Substitutions in a minibinder against a VRR-NUC domain-containing protein

The target is a VRR-NUC domain-containing protein: MIFPEWLKIYGEKDYRNKKCPVEDAELVTFINQLKKMYPDSFGRLVLHVPNEGKRRAHEVNNLKKKGALNKGASDIIIPGNPSLVIEIKRRDHTLSEWEDGQLDYLEASKRAGCFVCVCLGWEAAMMAFNDWRATHYPLKKPHDKSIQIDSF

The starting minibinder, which serves as the first parent: SDEELDRLVDETYKESVDAHFRFYRAVGKHEADPGSEDAKAAMEKAFRENQQAAAKFGPYFQALVEVEAQ

Folding the sequences together gives this model.
């Protein structure tokens, strides 16, 4: 696949390995890393087309209500200002198939103001997440971390 | 309190997700009919609403991220 110039790509476009993990395995690994590192924030709020399970069925129902399961909808969305939209592919991207409407969805998401990217494997997805998080949710110094919320 | 922060994050998150997909749909309608002044105006309104929802969500989520990072 030739990637459009407007589309950010994370990962090695020249990597080739017929045995590399399938997209679903890459997705699960990335989500598990987020939930391990940020169980109360990014891991809690990430939107994805899930594995089966009671908790994941609830997340799918929420996506249907929000229209995120339109044709070509990206696998991974982290809401934010801007939202992060990741289309995850196999590390060897030549082994991945592109469904009709996936590029159109990514382009529409970019026009909506999202941080939009394609990630070739879960490690590439972690790099994209870290770039987005570092820009939009930077950590404060320890003496600046005290934020009182109760007065709301 | 952590419970109040969680509630505010969840509430503004839902509003932000709703606004995001409303803007996404408005962009699609404008692209399907670029000469329509009504579609253009609806897209611009949805853009402003999306920015407002995101601005409301951001500080609460930042606070949650900071608490978690400690």
């Amino acid at each position: 696949m030739i990637f459009p110039e407007w589309l950010k790509i994370y990962g090695e476009k020249d990597y080739r390995n017929k045995k590399c993990p399938v997209e679903d395995a890459e997705l699960v690994t990335f989500i598990n890393q987020l939930k391990k590192m940020y169980p109360d924030s990014f891991g809690r709020l990430v939107l994805h087309v899930p594995n089966e399970g009671k908790r994941r069925a609830h997340e799918v129902n929420n996506l249907k209500k929000k229209g995120a399961l339109n044709k070509g909808a990206s696998d991974i969305i982290i809401p934010g200002n801007p939202s992060l939209v990741i289309e995850i592919k196999r590390r060897d991207h030549t082994l991945s198939e592109w469904e009709d409407g996936q590029l159109d969805y990514l382009e529409a998401s970019k026009r909506a103001g999202c941080f939009v990217c394609v990630c070739l494997g879960w490690e590439a997805a972690m790099m994209a997440f870290n770039d987005w998080r570092a820009t939009h949710y930077p950590l404060k110094k320890p003496h600046d971390k005290s934020i009182q919320i109760d007065s709301f | 309190s952590d419970e109040e922060l969680d509630r505010l994050v969840d509430e503004t998150y839902k509003e932000s997700v709703d606004a995001h997909f409303r803007f996404y749909r408005a962009v699609g309608k404008h692209e399907a009919d670029p000469g329509s002044e009504d579609a253009k105006a609806a897209m611009e309104k949805a853009f402003r609403e999306n920015q407002q929802a995101a601005a409301k969500f951001g500080p609460y989520f930042q606070a949650l991220v900071e608490v978690e990072a400690q």

Every structure and every verdict on binding here comes from calculation, with no experimental measurement behind it.

What happens when the binder's phenylalanine 23 is changed to tyrosine? Predicted affinity holds about level, and the parent stays. Either ring, projecting from the first helix, rests against target Ala112, so the added hydroxyl seems to offer little.

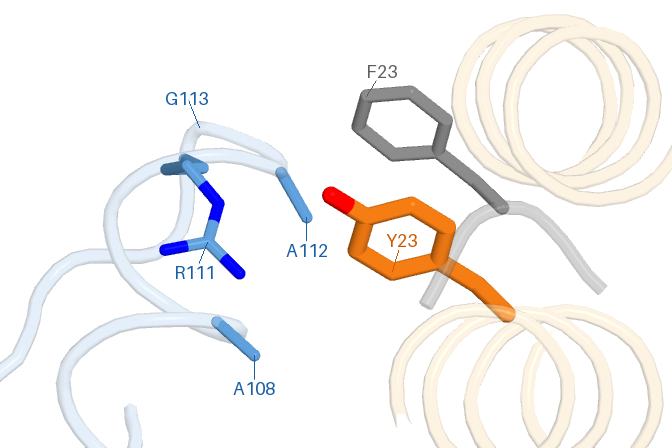
Phenylalanine 23 to tyrosine near target Ala108 and Ala112, with the old side chain gray, the new one orange and target residues blue. Throughout, dashed lines are the polar contacts of just the one model drawn; the text goes by what most predictions agree on, which may be fewer bonds.

How does phenylalanine 61 to leucine, in the binder's second helix, fare? Predicted affinity rises sharply, and this mutant becomes the parent. Phe61 touches target Ser41, Phe42, Leu45 and Tyr137, whereas Leu61 keeps only Phe42 and Tyr137. Losing contacts does not explain the gain, but a smaller hydrophobic side chain may sit more comfortably against these two aromatic rings.

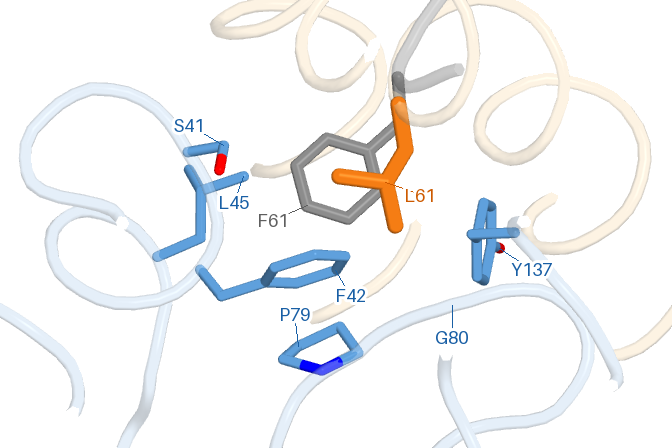
Phenylalanine 61 to leucine, among target Ser41, Phe42, Leu45 and Tyr137.

What comes of pairing valine 9 to tryptophan with tyrosine 24 to arginine in the first helix? The calculation strongly disfavors the pair. Trp9 keeps valine's contact with target Leu45 and adds Arg44. Arg24 stays against target Tyr105, hydrogen bonding to it and reaching Ile77, but lacks tyrosine's hydrogen bonds to Asn70 and Ser109. The binder shifts, and its Tyr13 loses a hydrogen bond to the target backbone. Either substitution could be responsible.

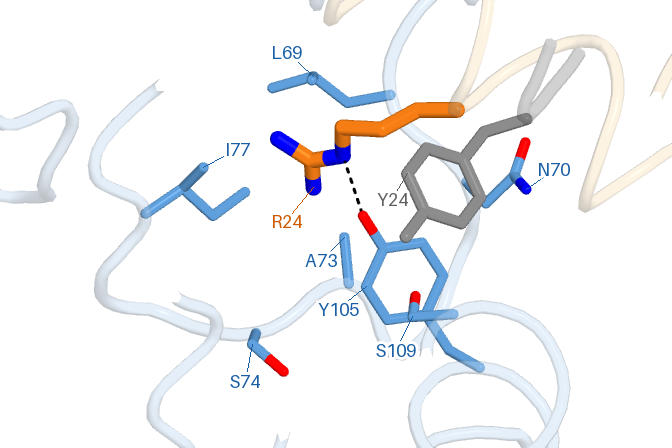
Tyrosine 24 to arginine, with target Asn70, Ile77, Tyr105 and Ser109.

Does arginine 25 to methionine together with phenylalanine 57 to leucine help? No, predicted affinity falls steeply. In the first helix, Arg25 lies against target Gly67, while Met25 only grazes Leu63 and Ala68. In the second, Phe57 covers target Pro79 and Gly80, while Leu57 reaches just the proline. A branched side chain may suit that loop less well than a flat ring, though the two substitutions cannot be separated here.

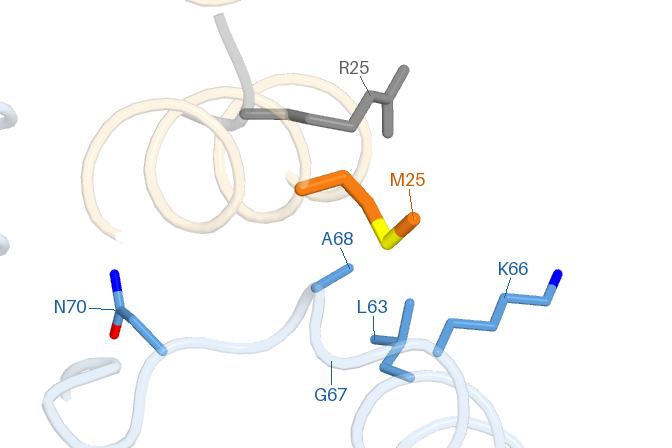
Arginine 25 to methionine, near target Leu63, Gly67 and Ala68.

What does glycine 58 to isoleucine do in the second helix? It is heavily disfavored by the calculation. Gly58 sits at the edge of contact with target Asn81 and Tyr137. The mutant cannot be placed reliably on the target, so its contacts are unknown, but there is plausibly no room for a bulky side chain.

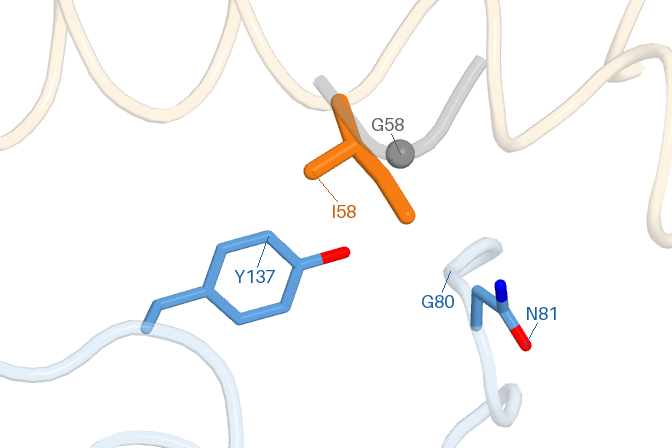
Glycine 58 to isoleucine, beside target Gly80, Asn81 and Tyr137.

One helical turn along, how does glutamine 62 to alanine compare? The calculation is nearly indifferent, and the parent is kept. Ala62 still touches target Tyr137 but cannot make glutamine's hydrogen bond to the backbone of Pro138. That bond appears to be worth little, perhaps because water can replace it.

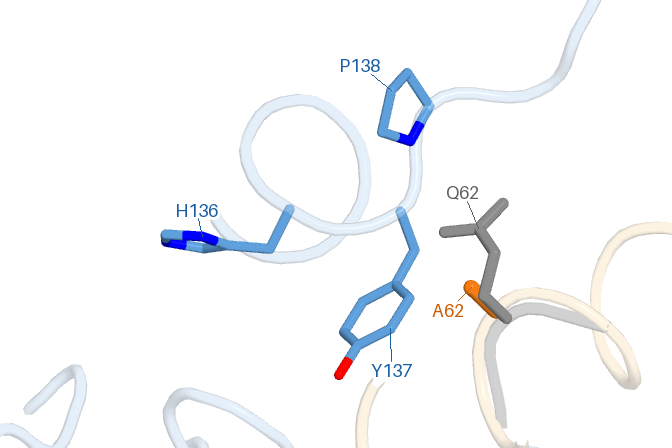
Glutamine 62 to alanine, with target Tyr137 and Pro138.

What is the effect of tyrosine 24 to serine? Predicted affinity hardly moves, and Tyr24 stays. Serine gives up the contacts with target Tyr105 and Ser109 but still hydrogen bonds to Asn70. The ring therefore looks dispensable, which suggests that its removal alone does not explain the earlier Trp9 and Arg24 mutant.

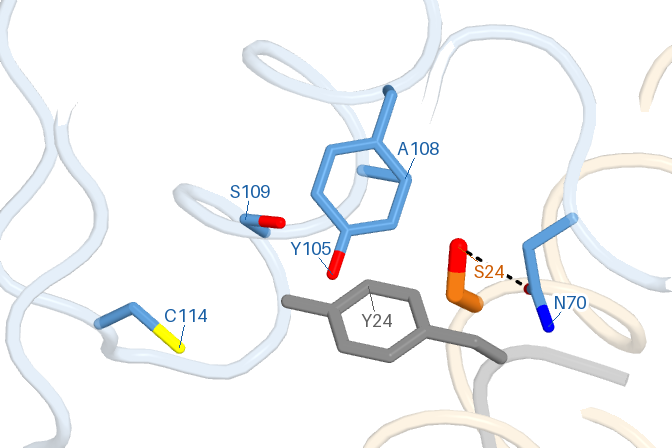
Tyrosine 24 to serine, near target Asn70, Tyr105 and Ser109.

How does the first helix respond to tyrosine 13 to leucine? Predicted affinity falls. Tyr13 lies against target Leu45 and Pro79 and hydrogen bonds to the Leu45 backbone, while Leu13 retains only the proline. The binder also shifts, and its Phe21 leaves target Leu47, so the cost may come from repositioning as much as from the missing tyrosine contacts.

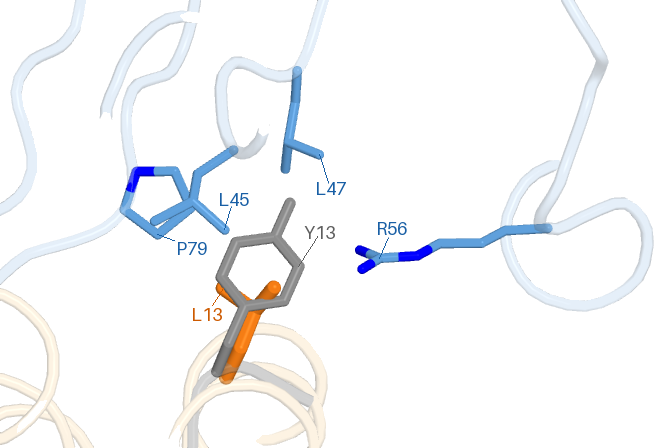
Tyrosine 13 to leucine, with target Leu45, Leu47 and Pro79.

What if histidine 20 to phenylalanine is combined with glutamine 62 to lysine? The calculation puts the mutant about even with the parent, and neither substitution is kept. In the first helix, Phe20 extends histidine's contact with target Ile77 to Val85 and Cys114. Lys62 remains on target Tyr137 without the hydrogen bond to Pro138. The effects may both be small, or they may cancel.

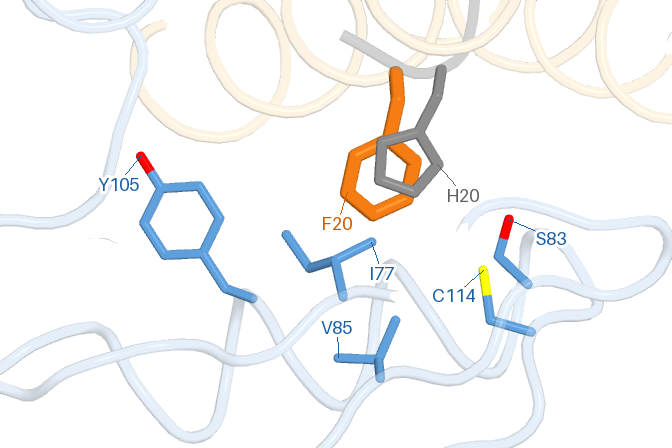
Histidine 20 to phenylalanine, among target Ile77, Val85 and Cys114.

Does glutamine 51 to histidine, in the second helix, make a difference? Predicted affinity is essentially unchanged, so Gln51 remains. Both side chains can donate a hydrogen bond, and both residues bond to the backbone of target Ala112, which probably makes them interchangeable.

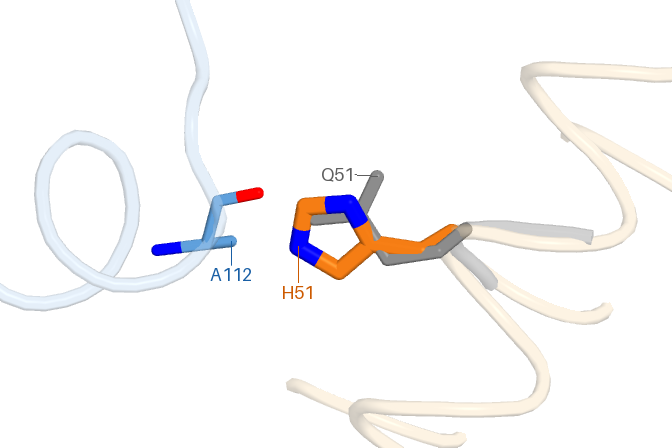
Glutamine 51 to histidine, beside target Ala112.

What follows from valine 9 to aspartate? The result is a large fall in predicted affinity. Asp9 trades valine's hydrophobic contact with target Leu45 for a salt bridge to Arg44, while the binder's Asp10 loses its own bridge to that arginine. The mutant thus seems to sacrifice nonpolar packing merely to relocate a charge pair.

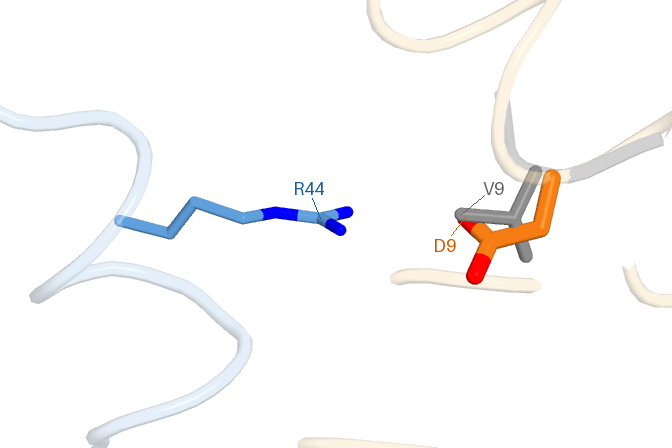
Valine 9 to aspartate near target Arg44, with the old binder laid onto the new pose.

How is leucine 61 to tryptophan judged? The calculation disfavors it by a wide margin. Leu61 nestles against target Phe42 and Tyr137, but the mutant yields no dependable arrangement to inspect. Since phenylalanine also trails leucine here, a limit on size is the likely explanation.

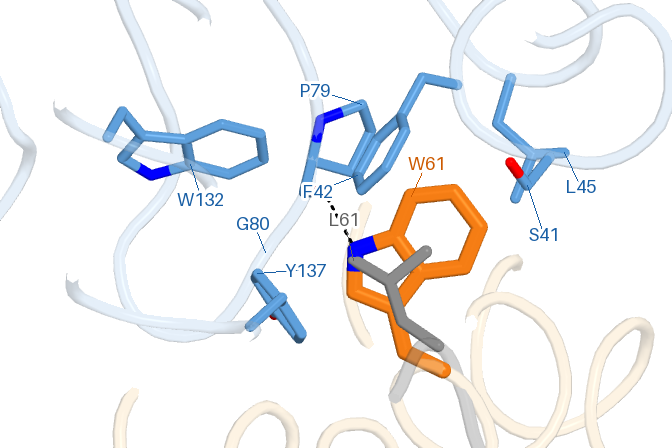
Leucine 61 to tryptophan, among target Phe42, Leu45, Trp132 and Tyr137.

What about phenylalanine 57 to leucine alongside alanine 69 to glycine? Predicted affinity drops far below the parent's. Leu57 again holds target Pro79 and loses Gly80. At the end of the second helix, Gly69 gives up alanine's contact with target Leu139 and may loosen the helix. Two strongly disfavored mutants now share Leu57, which casts suspicion on it, although it is never tested alone.

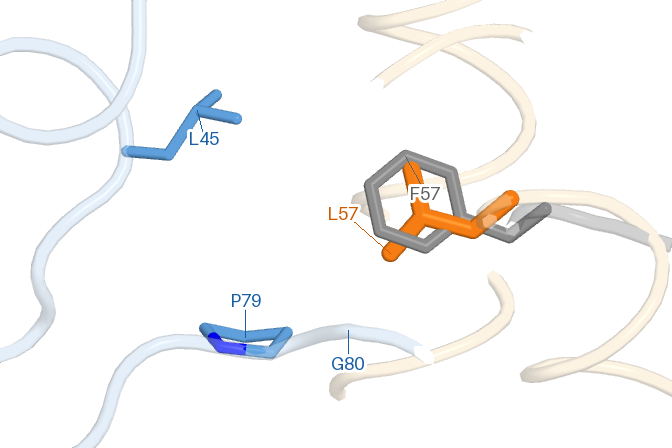
Phenylalanine 57 to leucine, with target Leu45, Pro79 and Gly80.

Near the same end of the binder, what does glutamate 68 to tyrosine bring? It is disfavored by the calculation. Despite lying near the negative charge of target Asp40, Glu68 touches Tyr38 and hydrogen bonds to the backbone of Asp40 and Ser41 and to the Ser41 side chain. Tyr68 merely leans on target Asp40. The lost bonds apparently outweigh any relief from repulsion.

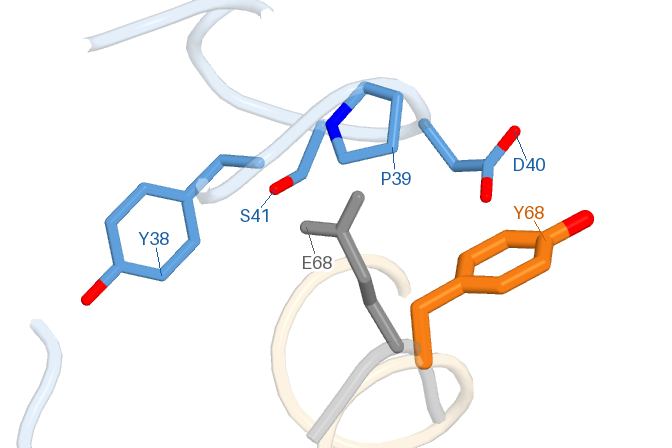
Glutamate 68 to tyrosine, beside target Tyr38, Asp40 and Ser41.

And what if the charge is reversed, with glutamate 68 to lysine? Predicted affinity falls here too. Lys68 touches target Asp40 without forming a salt bridge, and the hydrogen bonds vanish. This target loop seems to prefer a hydrogen bond acceptor, a role that a carboxylate can fill and lysine's ammonium group cannot.

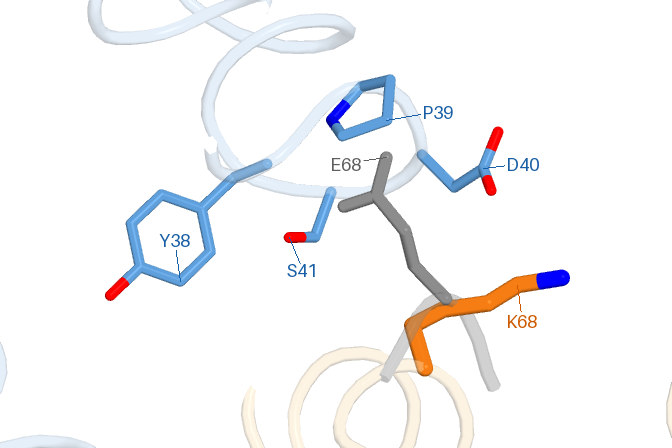
Glutamate 68 to lysine, beside target Tyr38, Asp40 and Ser41.

Where does phenylalanine 57 to histidine rank? The calculation favors it, and it joins Leu61 in the new parent. His57 keeps target Pro79 but loses Gly80, as leucine does, so that loss alone cannot explain the Leu57 mutants. Elsewhere, binder Tyr24 swaps its hydrogen bond with target Ser109 for one to the Lys71 backbone. The contacts leave the gain unclear, though a compact, polar ring may suit the loop's exposed backbone.

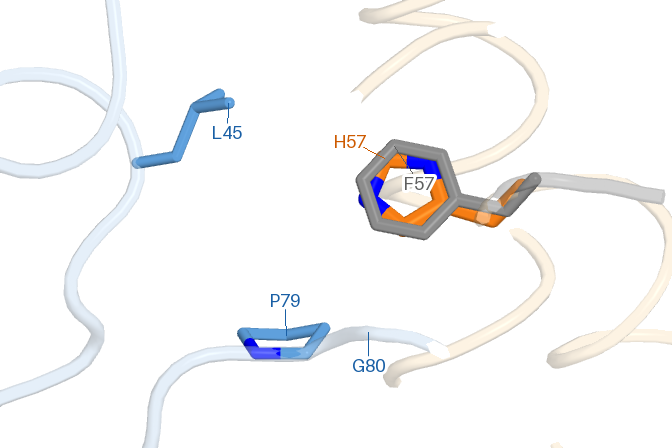
Phenylalanine 57 to histidine, with target Leu45, Pro79 and Gly80.

What results from tyrosine 13 to alanine plus methionine 43 to glutamate? Predicted affinity rises, and both substitutions are carried forward. Ala13 touches target Pro79 but lets go of Leu45. In the second helix, Met43 has no lasting partner, whereas Glu43 forms a salt bridge with target Arg111. Binder His20 also gains contacts with target Ile77 and Ser109, while binder Phe21 leaves Leu47 and Ile77. The salt bridge may offset the loss of tyrosine, or alanine may let the helix settle where leucine does not, but neither substitution can be credited alone.

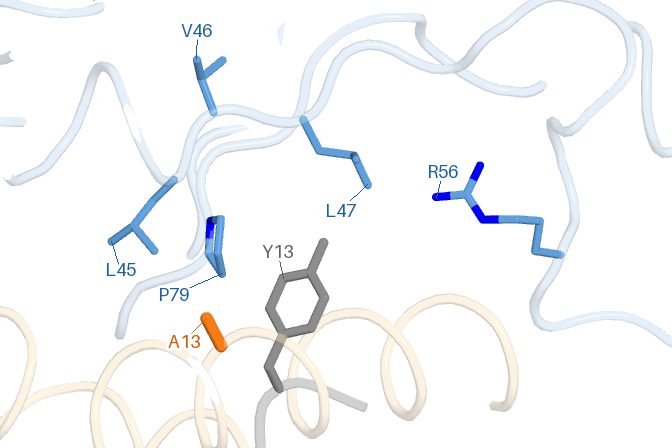
Tyrosine 13 to alanine, near target Leu45, Leu47 and Pro79.

The best design overall carries Ala13, Glu43, His57 and Leu61, with a confidently modelled interface and a predicted affinity far above that of the start: SDEELDRLVDETAKESVDAHFRFYRAVGKHEADPGSEDAKAAEEKAFRENQQAAAKHGPYLQALVEVEAQ

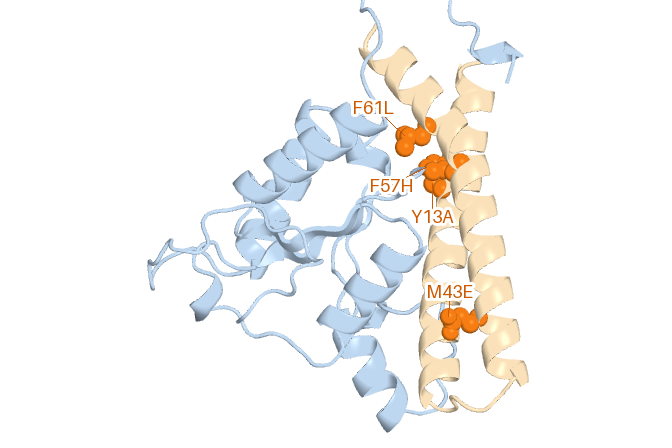
The whole final complex, with the target pale blue, the binder pale orange and side chains that differ from the start as orange spheres.

Against this target, the predictions favor a second helix with a medium-sized hydrophobic residue at 61 facing target Phe42 and Tyr137, glycine at 58, and histidine at 57, which in the final model covers target Pro79 and Gly80 and hydrogen bonds to the proline's backbone. They also favor glutamate at 68 to accept hydrogen bonds from target Asp40 and Ser41. In the first helix, they prefer a small nonpolar residue at 9 on target Leu45, leaving binder Asp10 paired with target Arg44. Alanine at 13 and glutamate at 43, the latter facing target Arg111, are supported as a pair.

Binder positions 23, 24, 51 and 62 tolerate the single substitutions tried. The predictions argue against large aromatics at 61, bulk at 58, aspartate at 9, tyrosine or lysine at 68, and leucine at 13 and probably at 57. Throughout, they appear to reward the fit of a side chain more than the extent of its contacts.